Our target is an archaeal protein containing a DUF4258 domain, and the sequence here may cover just that domain. The site combines a helical surface with neighbouring loops, mixing hydrophobic and charged side chains.

Here is the target: MRDIHSLPILFTTHAAMALLERFKLDLDEAKHCIKTARIEKPIEKDGSIGILQSSSGIYKIRFVCTIKRNTPVIITAEECQ

And here is the starting binder, an antibody Fv: VH: QVQLVQSGAELKKPGSSVKVSCKASGYTFTDHSINWVKQAPGQGLEWIGRILGFFGITHYNQDFKDKATLTVDKSTNTAYMELSSLRSEDTAVYYCARSHSFSGFDWGQGTLVTVSS VL: DIQMTQSPSTLSASVGDRVTITCKASENIKNFLSWYQQKPGKAPKLLIYGATSLHTGVPSRFSGSGSGTDFTLTISSLQPDDFATYYCGQRGYDPATFGQGTKVEVK

Predicted complex (target, then binder):
């Protein structure tokens, strides 16, 4: 299982829009939240879906991600329930 | 060192347009939003909108949606704001500002736009 | 829109005074509140971010407190350089909004 916390992070256009619209976060701020996020669902192989949850009391963000060519890609972000 | 350097003052006639530039340095331009803020003479601060450098994603204050157009040039790390159909009430100092630290802004030096007959 | 209301609008003070400026948000903005100082002809300068965190290079006589809707900027001992207009601002919700400003002037 790959430790997404240690990898450079990319965002889809949809994820960037979701972060700005829903949480008013730019990409640098989102990267900060991801670096400290808890792994809820690990990415088992390239193309599989993983889920990270922010552990911060300020933000309750669920990041939906995958790995493409050994690079983590954030697909969307949503509010945790 | 984060720096936002804006273009110089503009004197414009009603009905014309103006394009203000904001050149950024000292950080990863594409990871941060550039915001624009109006300060009319002797008045407070009014947010115009923001643009995210990486994708050019914009959000506008509804009050400025038909007045301002925000763009970026990633190759020069420069943000632009164009104001259209200028009127005397558009006379103000316009600031660009980088979003950071979840709540803060780092400000450019401002650009005075004067609209007079 | 989230309204930011500062009190007082104008404050007369002497060097050495403890100065307190308040900012009230019309809705809960958590700690996504910043304070700015502005002198005539100059851009706003970030003092406090995250309601309580001192920005790099800002003197320790400045402090921020509060969360949610009620926030305070305090200058523990006013200095000559501190006569200026102060703004609170939030960008947790669109549109980003600012208080109307508090002018701190010499008594």

Numbering runs sequentially along each chain, without any antibody numbering scheme. Every structure and binding outcome we discuss is a computer prediction, with nothing measured at the bench. We compare each design with the best so far, which we call the parent.

## Design 1: heavy-chain position 57

Predicted binding after heavy-chain I57→L is reduced, tentatively. This change in CDR-H2 only moves a branch along a hydrophobic side chain. The model cannot place either antibody reliably on the target, so we have no contacts to explain the difference. The starting sequence remains the parent.

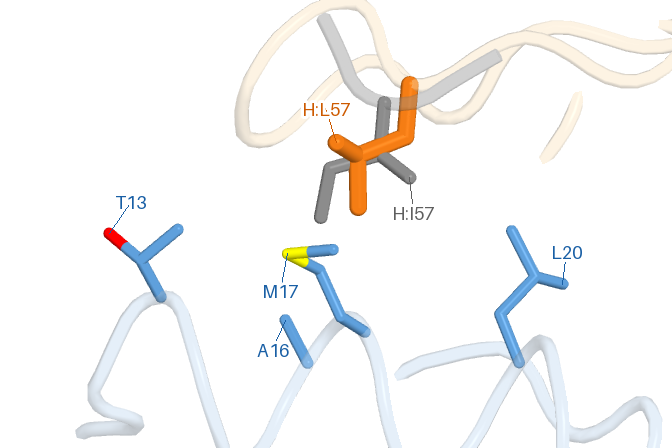
Heavy-chain I57→L near target T13, A16, M17 and L20, with the old side chain gray, the new one orange and target residues blue. Only one of the repeated predictions is pictured each time, with dashes for its possible hydrogen bonds; the discussion ignores those that don't recur across predictions.

## Design 2: heavy-chain position 99

With heavy-chain S99→N, predicted affinity improves. We now have a credible pose, in which this CDR-H3 asparagine just brushes target K24, D26 and E29. Its amide reaches farther than serine's hydroxyl and can both donate and accept hydrogen bonds, which plausibly suits that charged patch. Such light contact cannot explain much, though. This design becomes the parent.

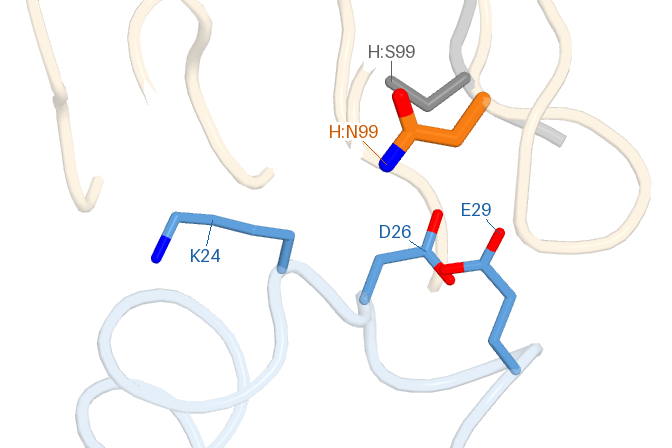
Heavy-chain S99→N beside target K24, D26 and E29.

## Design 3: heavy-chain position 31

Put simply, heavy-chain D31→M is expected to make this binder stick less tightly. The CDR-H1 aspartate forms a salt bridge with target K31 and backbone hydrogen bonds with target L27 and D28. Methionine packs against target F11, L27 and K31, but gives up the salt bridge and the bond to D28.

Heavy-chain S33 and N99 also pick up hydrogen bonds to target D26, apparently without making up the loss. The aspartate seems worth having even beside the negative charge of target D28, and we keep it.

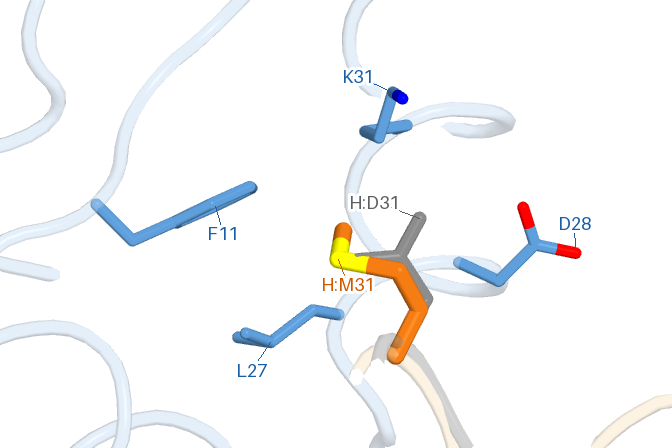
Heavy-chain D31→M with target F11, L27, D28 and K31.

## Design 4: heavy-chain position 55

Let's talk about heavy-chain F55→T. It badly hurts predicted binding. The CDR-H2 phenylalanine lies against target T12, T13 and A16, and with threonine there the model no longer finds a reliable pose. A short, polar side chain probably cannot cover that surface as a larger hydrophobic one does. The parent stands.

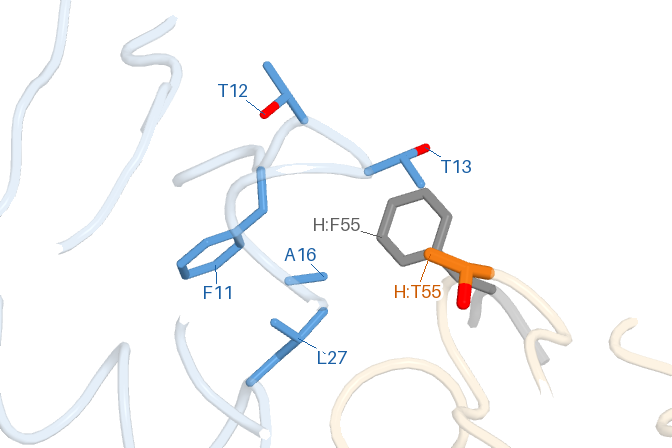
Heavy-chain F55→T with target F11, T12, T13, A16 and L27.

## Design 5: heavy-chain 33 and light-chain 93

After heavy-chain S33→A and light-chain Y93→F together, modelled binding improves. Each change removes a hydroxyl. Heavy-chain position 33 keeps its backbone hydrogen bond to target D26, and light-chain position 93, in CDR-L3, still only grazes target K24. These contacts do not account for the gain, and we cannot credit either change alone. Both go forward into the new parent.

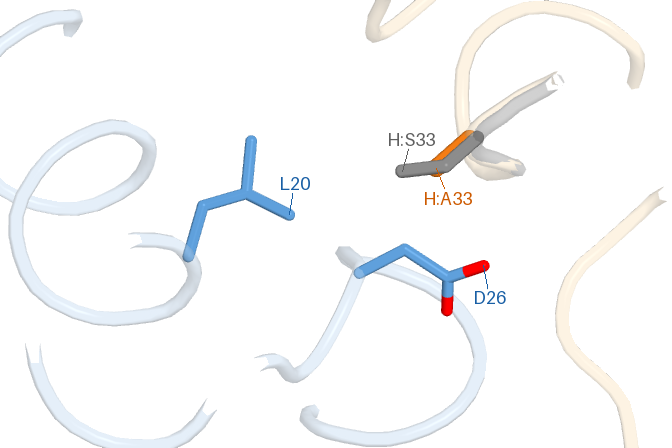
Heavy-chain S33→A near target L20 and D26.

## Design 6: heavy-chain 102 and light-chain 94

Following heavy-chain F102→S and light-chain D94→Q, predicted affinity falls. The CDR-H3 phenylalanine nestles against target L25, E29, C33 and S56, with a backbone hydrogen bond to E29, whereas serine makes no lasting contact. In the light chain, glutamine still touches target K24 but lacks the charge for aspartate's salt bridge.

Light-chain R91 also loses its hydrogen bond to the backbone of target K24. Lost packing and lost charge pairing are both plausible causes, and we keep neither change.

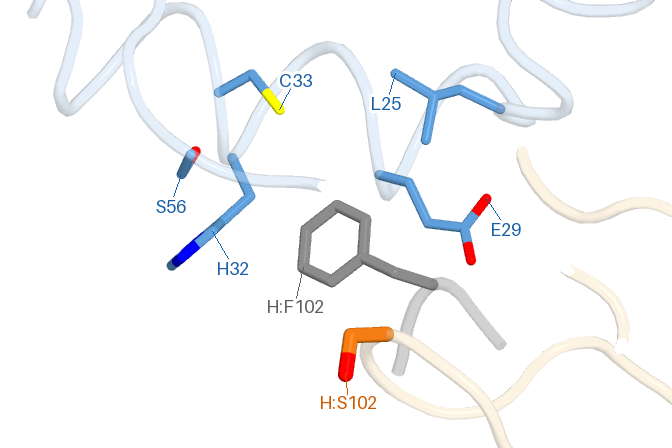
Heavy-chain F102→S with target L25, E29, H32, C33 and S56.

## Design 7: heavy-chain positions 55 and 59

Heavy-chain F55→L with H59→Y should, by the model, leave the binder sticking about as before. Leucine retains only target T13 from the phenylalanine's contacts, and tyrosine loses histidine's packing on target L20. Nearby, heavy-chain F54 picks up target A16 and heavy-chain R50 hydrogen bonds to the backbone of target L20, perhaps compensating.

Set beside threonine, leucine suggests that position 55 needs some hydrophobic bulk but can do without a ring. We stay with the parent.

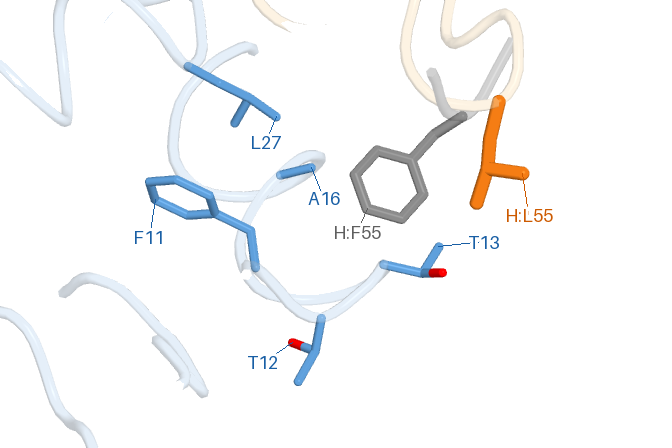
Heavy-chain F55→L with target F11, T12, T13, A16 and L27.

## Design 8: heavy-chain position 57

Consider heavy-chain I57→L on the current parent. It makes little difference to predicted binding. Isoleucine touches target A16 and M17, while leucine touches M17 and L20. Neighbouring contacts shuffle too, with heavy-chain F54 reaching target A16 as heavy-chain F55 leaves it. This looks like an even trade across a hydrophobic helix face, so isoleucine stays.

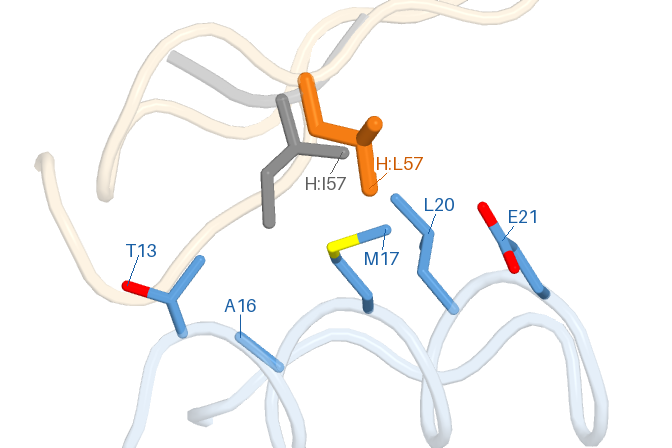
Heavy-chain I57→L with target T13, A16, M17, L20 and E21.

## Design 9: light-chain position 92

Computed binding after light-chain G92→E appears unchanged. Glycine only skims target K24 and Y59, while glutamate packs against Y59 and hydrogen bonds to it. Why no gain? Possibly the new bond just repays the cost of ordering a flexible, charged side chain and drawing it out of water. We keep glycine.

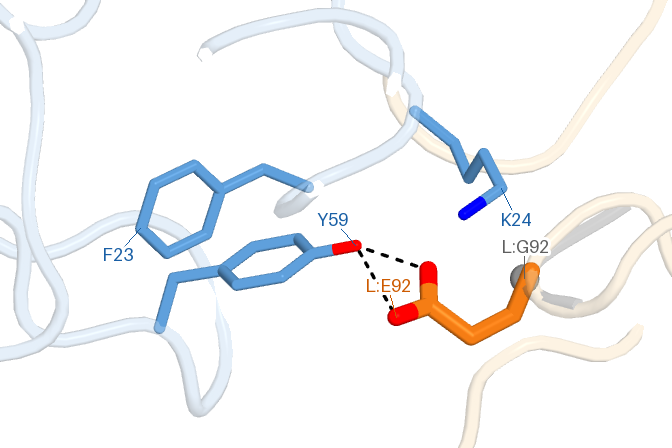
Light-chain G92→E near target F23, K24 and Y59.

## Design 10: light-chain position 31

With light-chain N31→R, predicted affinity is about the same. In CDR-L1, asparagine hardly reaches target I58, and the longer arginine rests against it. But arginine finds no salt bridge, and heavy-chain F102 loses contact with target L25. The extra reach seems to buy nothing overall, and the parent stands.

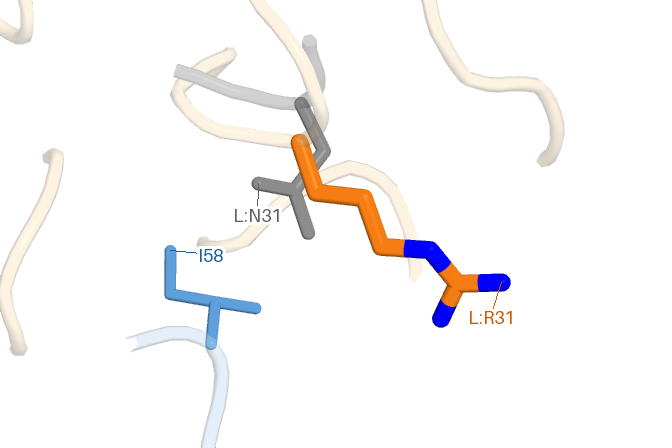
Light-chain N31→R beside target I58.

## Design 11: heavy-chain position 100

In short, heavy-chain H100→Y is predicted to leave the binder holding on much as before. Either ring makes only glancing contact with target E29, which suggests this CDR-H3 side chain contributes little. Elsewhere, light-chain K30 gains a hydrogen bond to the backbone of target I58, while light-chain F32 loses target Y59. Histidine stays.

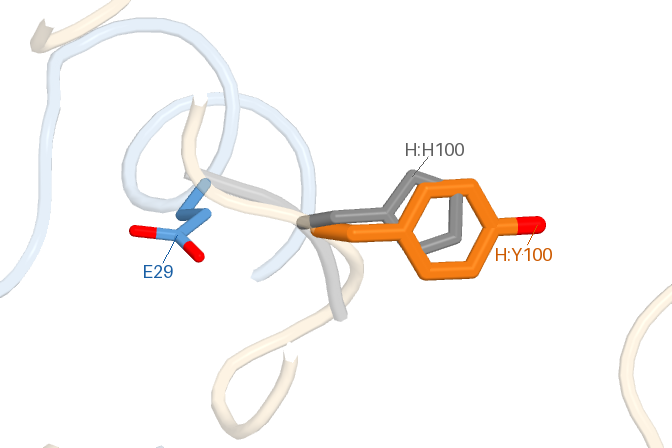
Heavy-chain H100→Y beside target E29.

## Design 12: heavy-chain 99 and light-chain 94

Now take heavy-chain N99→Y with light-chain D94→Y. The pair greatly weakens predicted binding. In the parent, the asparagine packs against target D26 and hydrogen bonds to target E29, while the aspartate forms its salt bridge with target K24. With the tyrosines, no dependable pose remains.

Bulky rings may crowd this polar patch, and the charge pairing is necessarily gone, but we cannot divide the blame. We drop both changes.

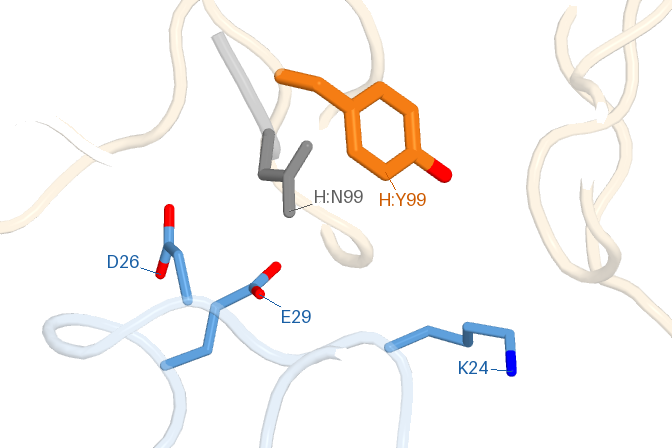
Heavy-chain N99→Y with target K24, D26 and E29.

## Design 13: heavy-chain position 52

After heavy-chain L52→W, modelled binding is reduced. Leucine sits against target L20 and L27, and tryptophan keeps those contacts while adding target A16. However, heavy-chain I57 loses A16, heavy-chain F55 loses target T12, and heavy-chain N99 swaps its hydrogen bond to target E29 for one to the backbone of target K24. The large ring probably disturbs the fit of its neighbours, and we keep leucine.

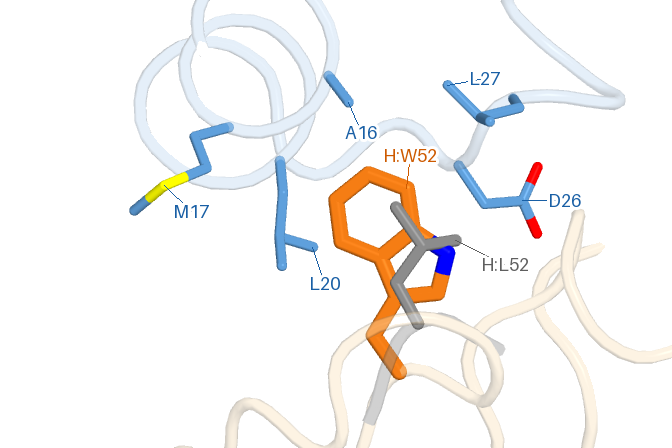
Heavy-chain L52→W with target A16, M17, L20, D26 and L27.

## Design 14: heavy-chain position 50

With heavy-chain R50→P, predicted affinity rises. Arginine packs against target L20 but brings its positive charge close to target K24. Proline keeps the packing without the charge, so relief of repulsion is a likely explanation, though it may also reshape CDR-H2.

Heavy-chain H32 gains a hydrogen bond to target D28, and heavy-chain L52 and F54 reach target D26 and A16 respectively. Heavy-chain F55, meanwhile, lets go of target T12 and T13. This is our new parent.

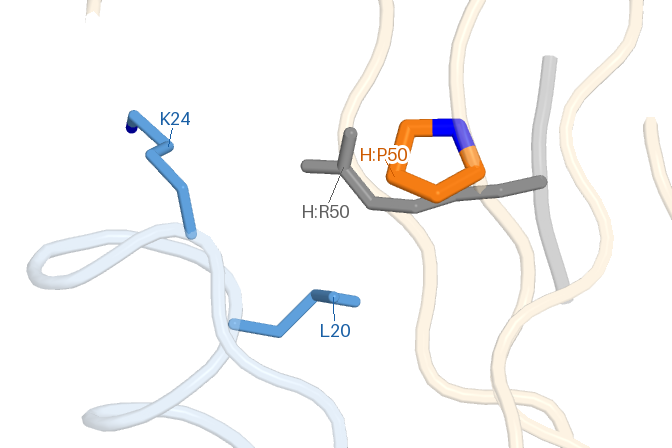
Heavy-chain R50→P beside target L20 and K24.

## Design 15: heavy-chain 57 and light-chain 32

Heavy-chain I57→L with light-chain F32→M is expected to make the binder stick about as tightly as before. Leucine adds target T13 to the contacts with A16 and M17. Methionine keeps target G57 but loses phenylalanine's contact with I58. Small gains and losses may cancel, or neither may matter much. We carry neither change forward.

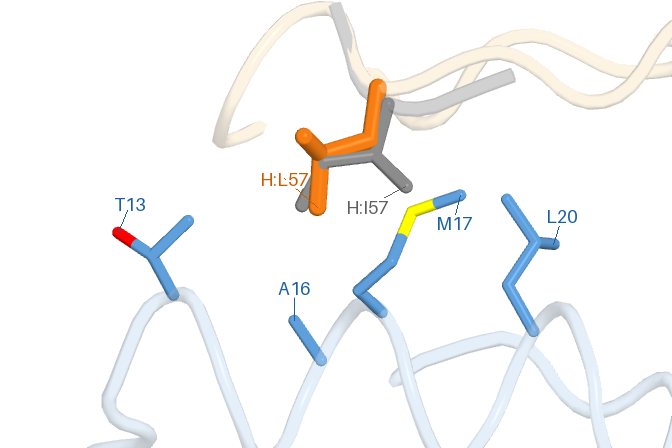
Heavy-chain I57→L with target T13, A16, M17 and L20.

## Design 16: heavy-chain positions 54 and 99

Let's look at heavy-chain F54→L with N99→S. Predicted binding hardly moves. Leucine keeps target L27 but loses A16, and serine only brushes target D26 and E29, without asparagine's hydrogen bond. Heavy-chain F55 regains target T13, which may offset some of that.

Notice that the asparagine that helped the starting sequence appears dispensable in this combination. A residue's value can depend on its surroundings. The parent is retained.

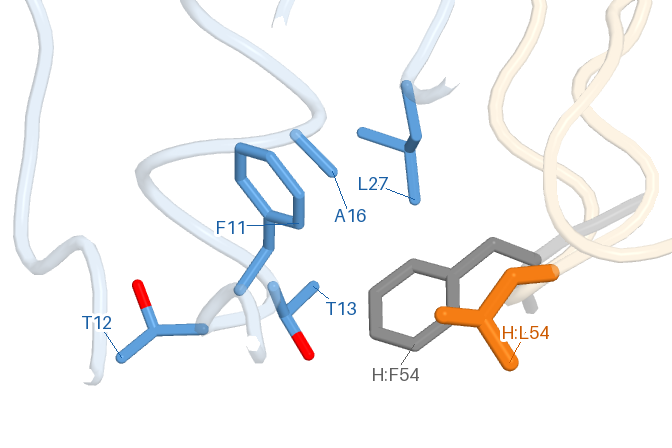
Heavy-chain F54→L with target F11, T12, T13, A16 and L27.

## Design 17: heavy-chain position 57

Predicted binding after heavy-chain I57→L alone looks unchanged. Leucine again adds target T13 to A16 and M17. Heavy-chain F55 gains target A16, while heavy-chain F54 loses both A16 and L27. These hydrophobic neighbours seem to share one surface, redistributing contacts without net benefit. Isoleucine stays.

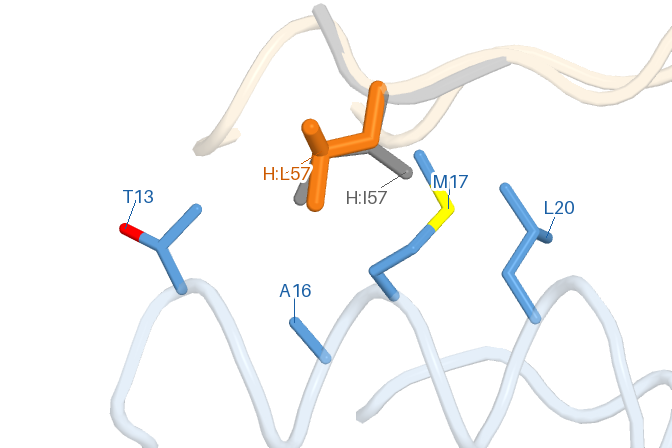
Heavy-chain I57→L against target T13, A16, M17 and L20.

## What this target wants

The best overall is design 14, which carries heavy-chain S33→A, R50→P and S99→N along with light-chain Y93→F. It has a confidently modelled interface and is predicted to bind far better than the start.

Here is its sequence: VH: QVQLVQSGAELKKPGSSVKVSCKASGYTFTDHAINWVKQAPGQGLEWIGPILGFFGITHYNQDFKDKATLTVDKSTNTAYMELSSLRSEDTAVYYCARNHSFSGFDWGQGTLVTVSS VL: DIQMTQSPSTLSASVGDRVTITCKASENIKNFLSWYQQKPGKAPKLLIYGATSLHTGVPSRFSGSGSGTDFTLTISSLQPDDFATYYCGQRGFDPATFGQGTKVEVK

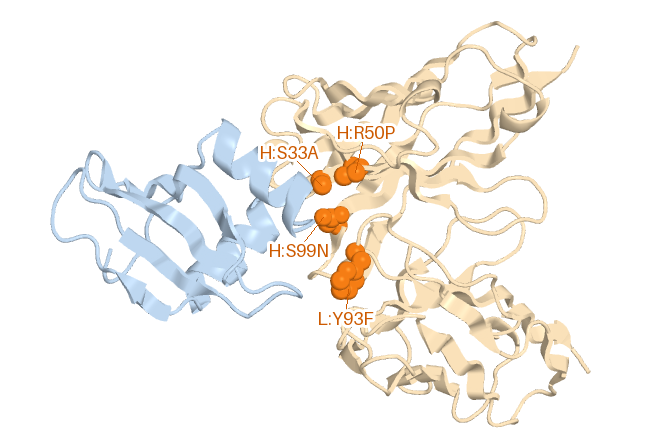
The whole final complex, with the target pale blue, the binder pale orange and side chains that differ from the start as orange spheres.

The predictions favor hydrophobic cover for target A16, M17, L20 and L27, supplied by heavy-chain P50, L52, F54 and I57. Heavy-chain F102 provides another hydrophobic anchor, among target L25, E29, H32, C33 and G57. Light-chain F32 and F93 rest against target I58.

Around that packing, they favor complementary charges: heavy-chain D31 with target K31, light-chain D94 with target K24, and light-chain R91 with target E29. A compact polar residue suits heavy-chain position 99, beside target D26 and E29. Hydrogen bonds from heavy-chain H32 to target D28, and from the backbone of heavy-chain A33 to target D26, add to this network.

They argue against a positive charge at heavy-chain 50, tryptophan at heavy-chain 52, a small polar residue at heavy-chain 55, and trading the heavy-chain D31 salt bridge for packing. Shrinking heavy-chain F102, enlarging heavy-chain N99 and neutralizing light-chain D94 also look risky, though we see those only in paired changes. Across this site, the predictions favor side chains that match the local charge and leave their neighbours room, and an added contact alone is often not enough.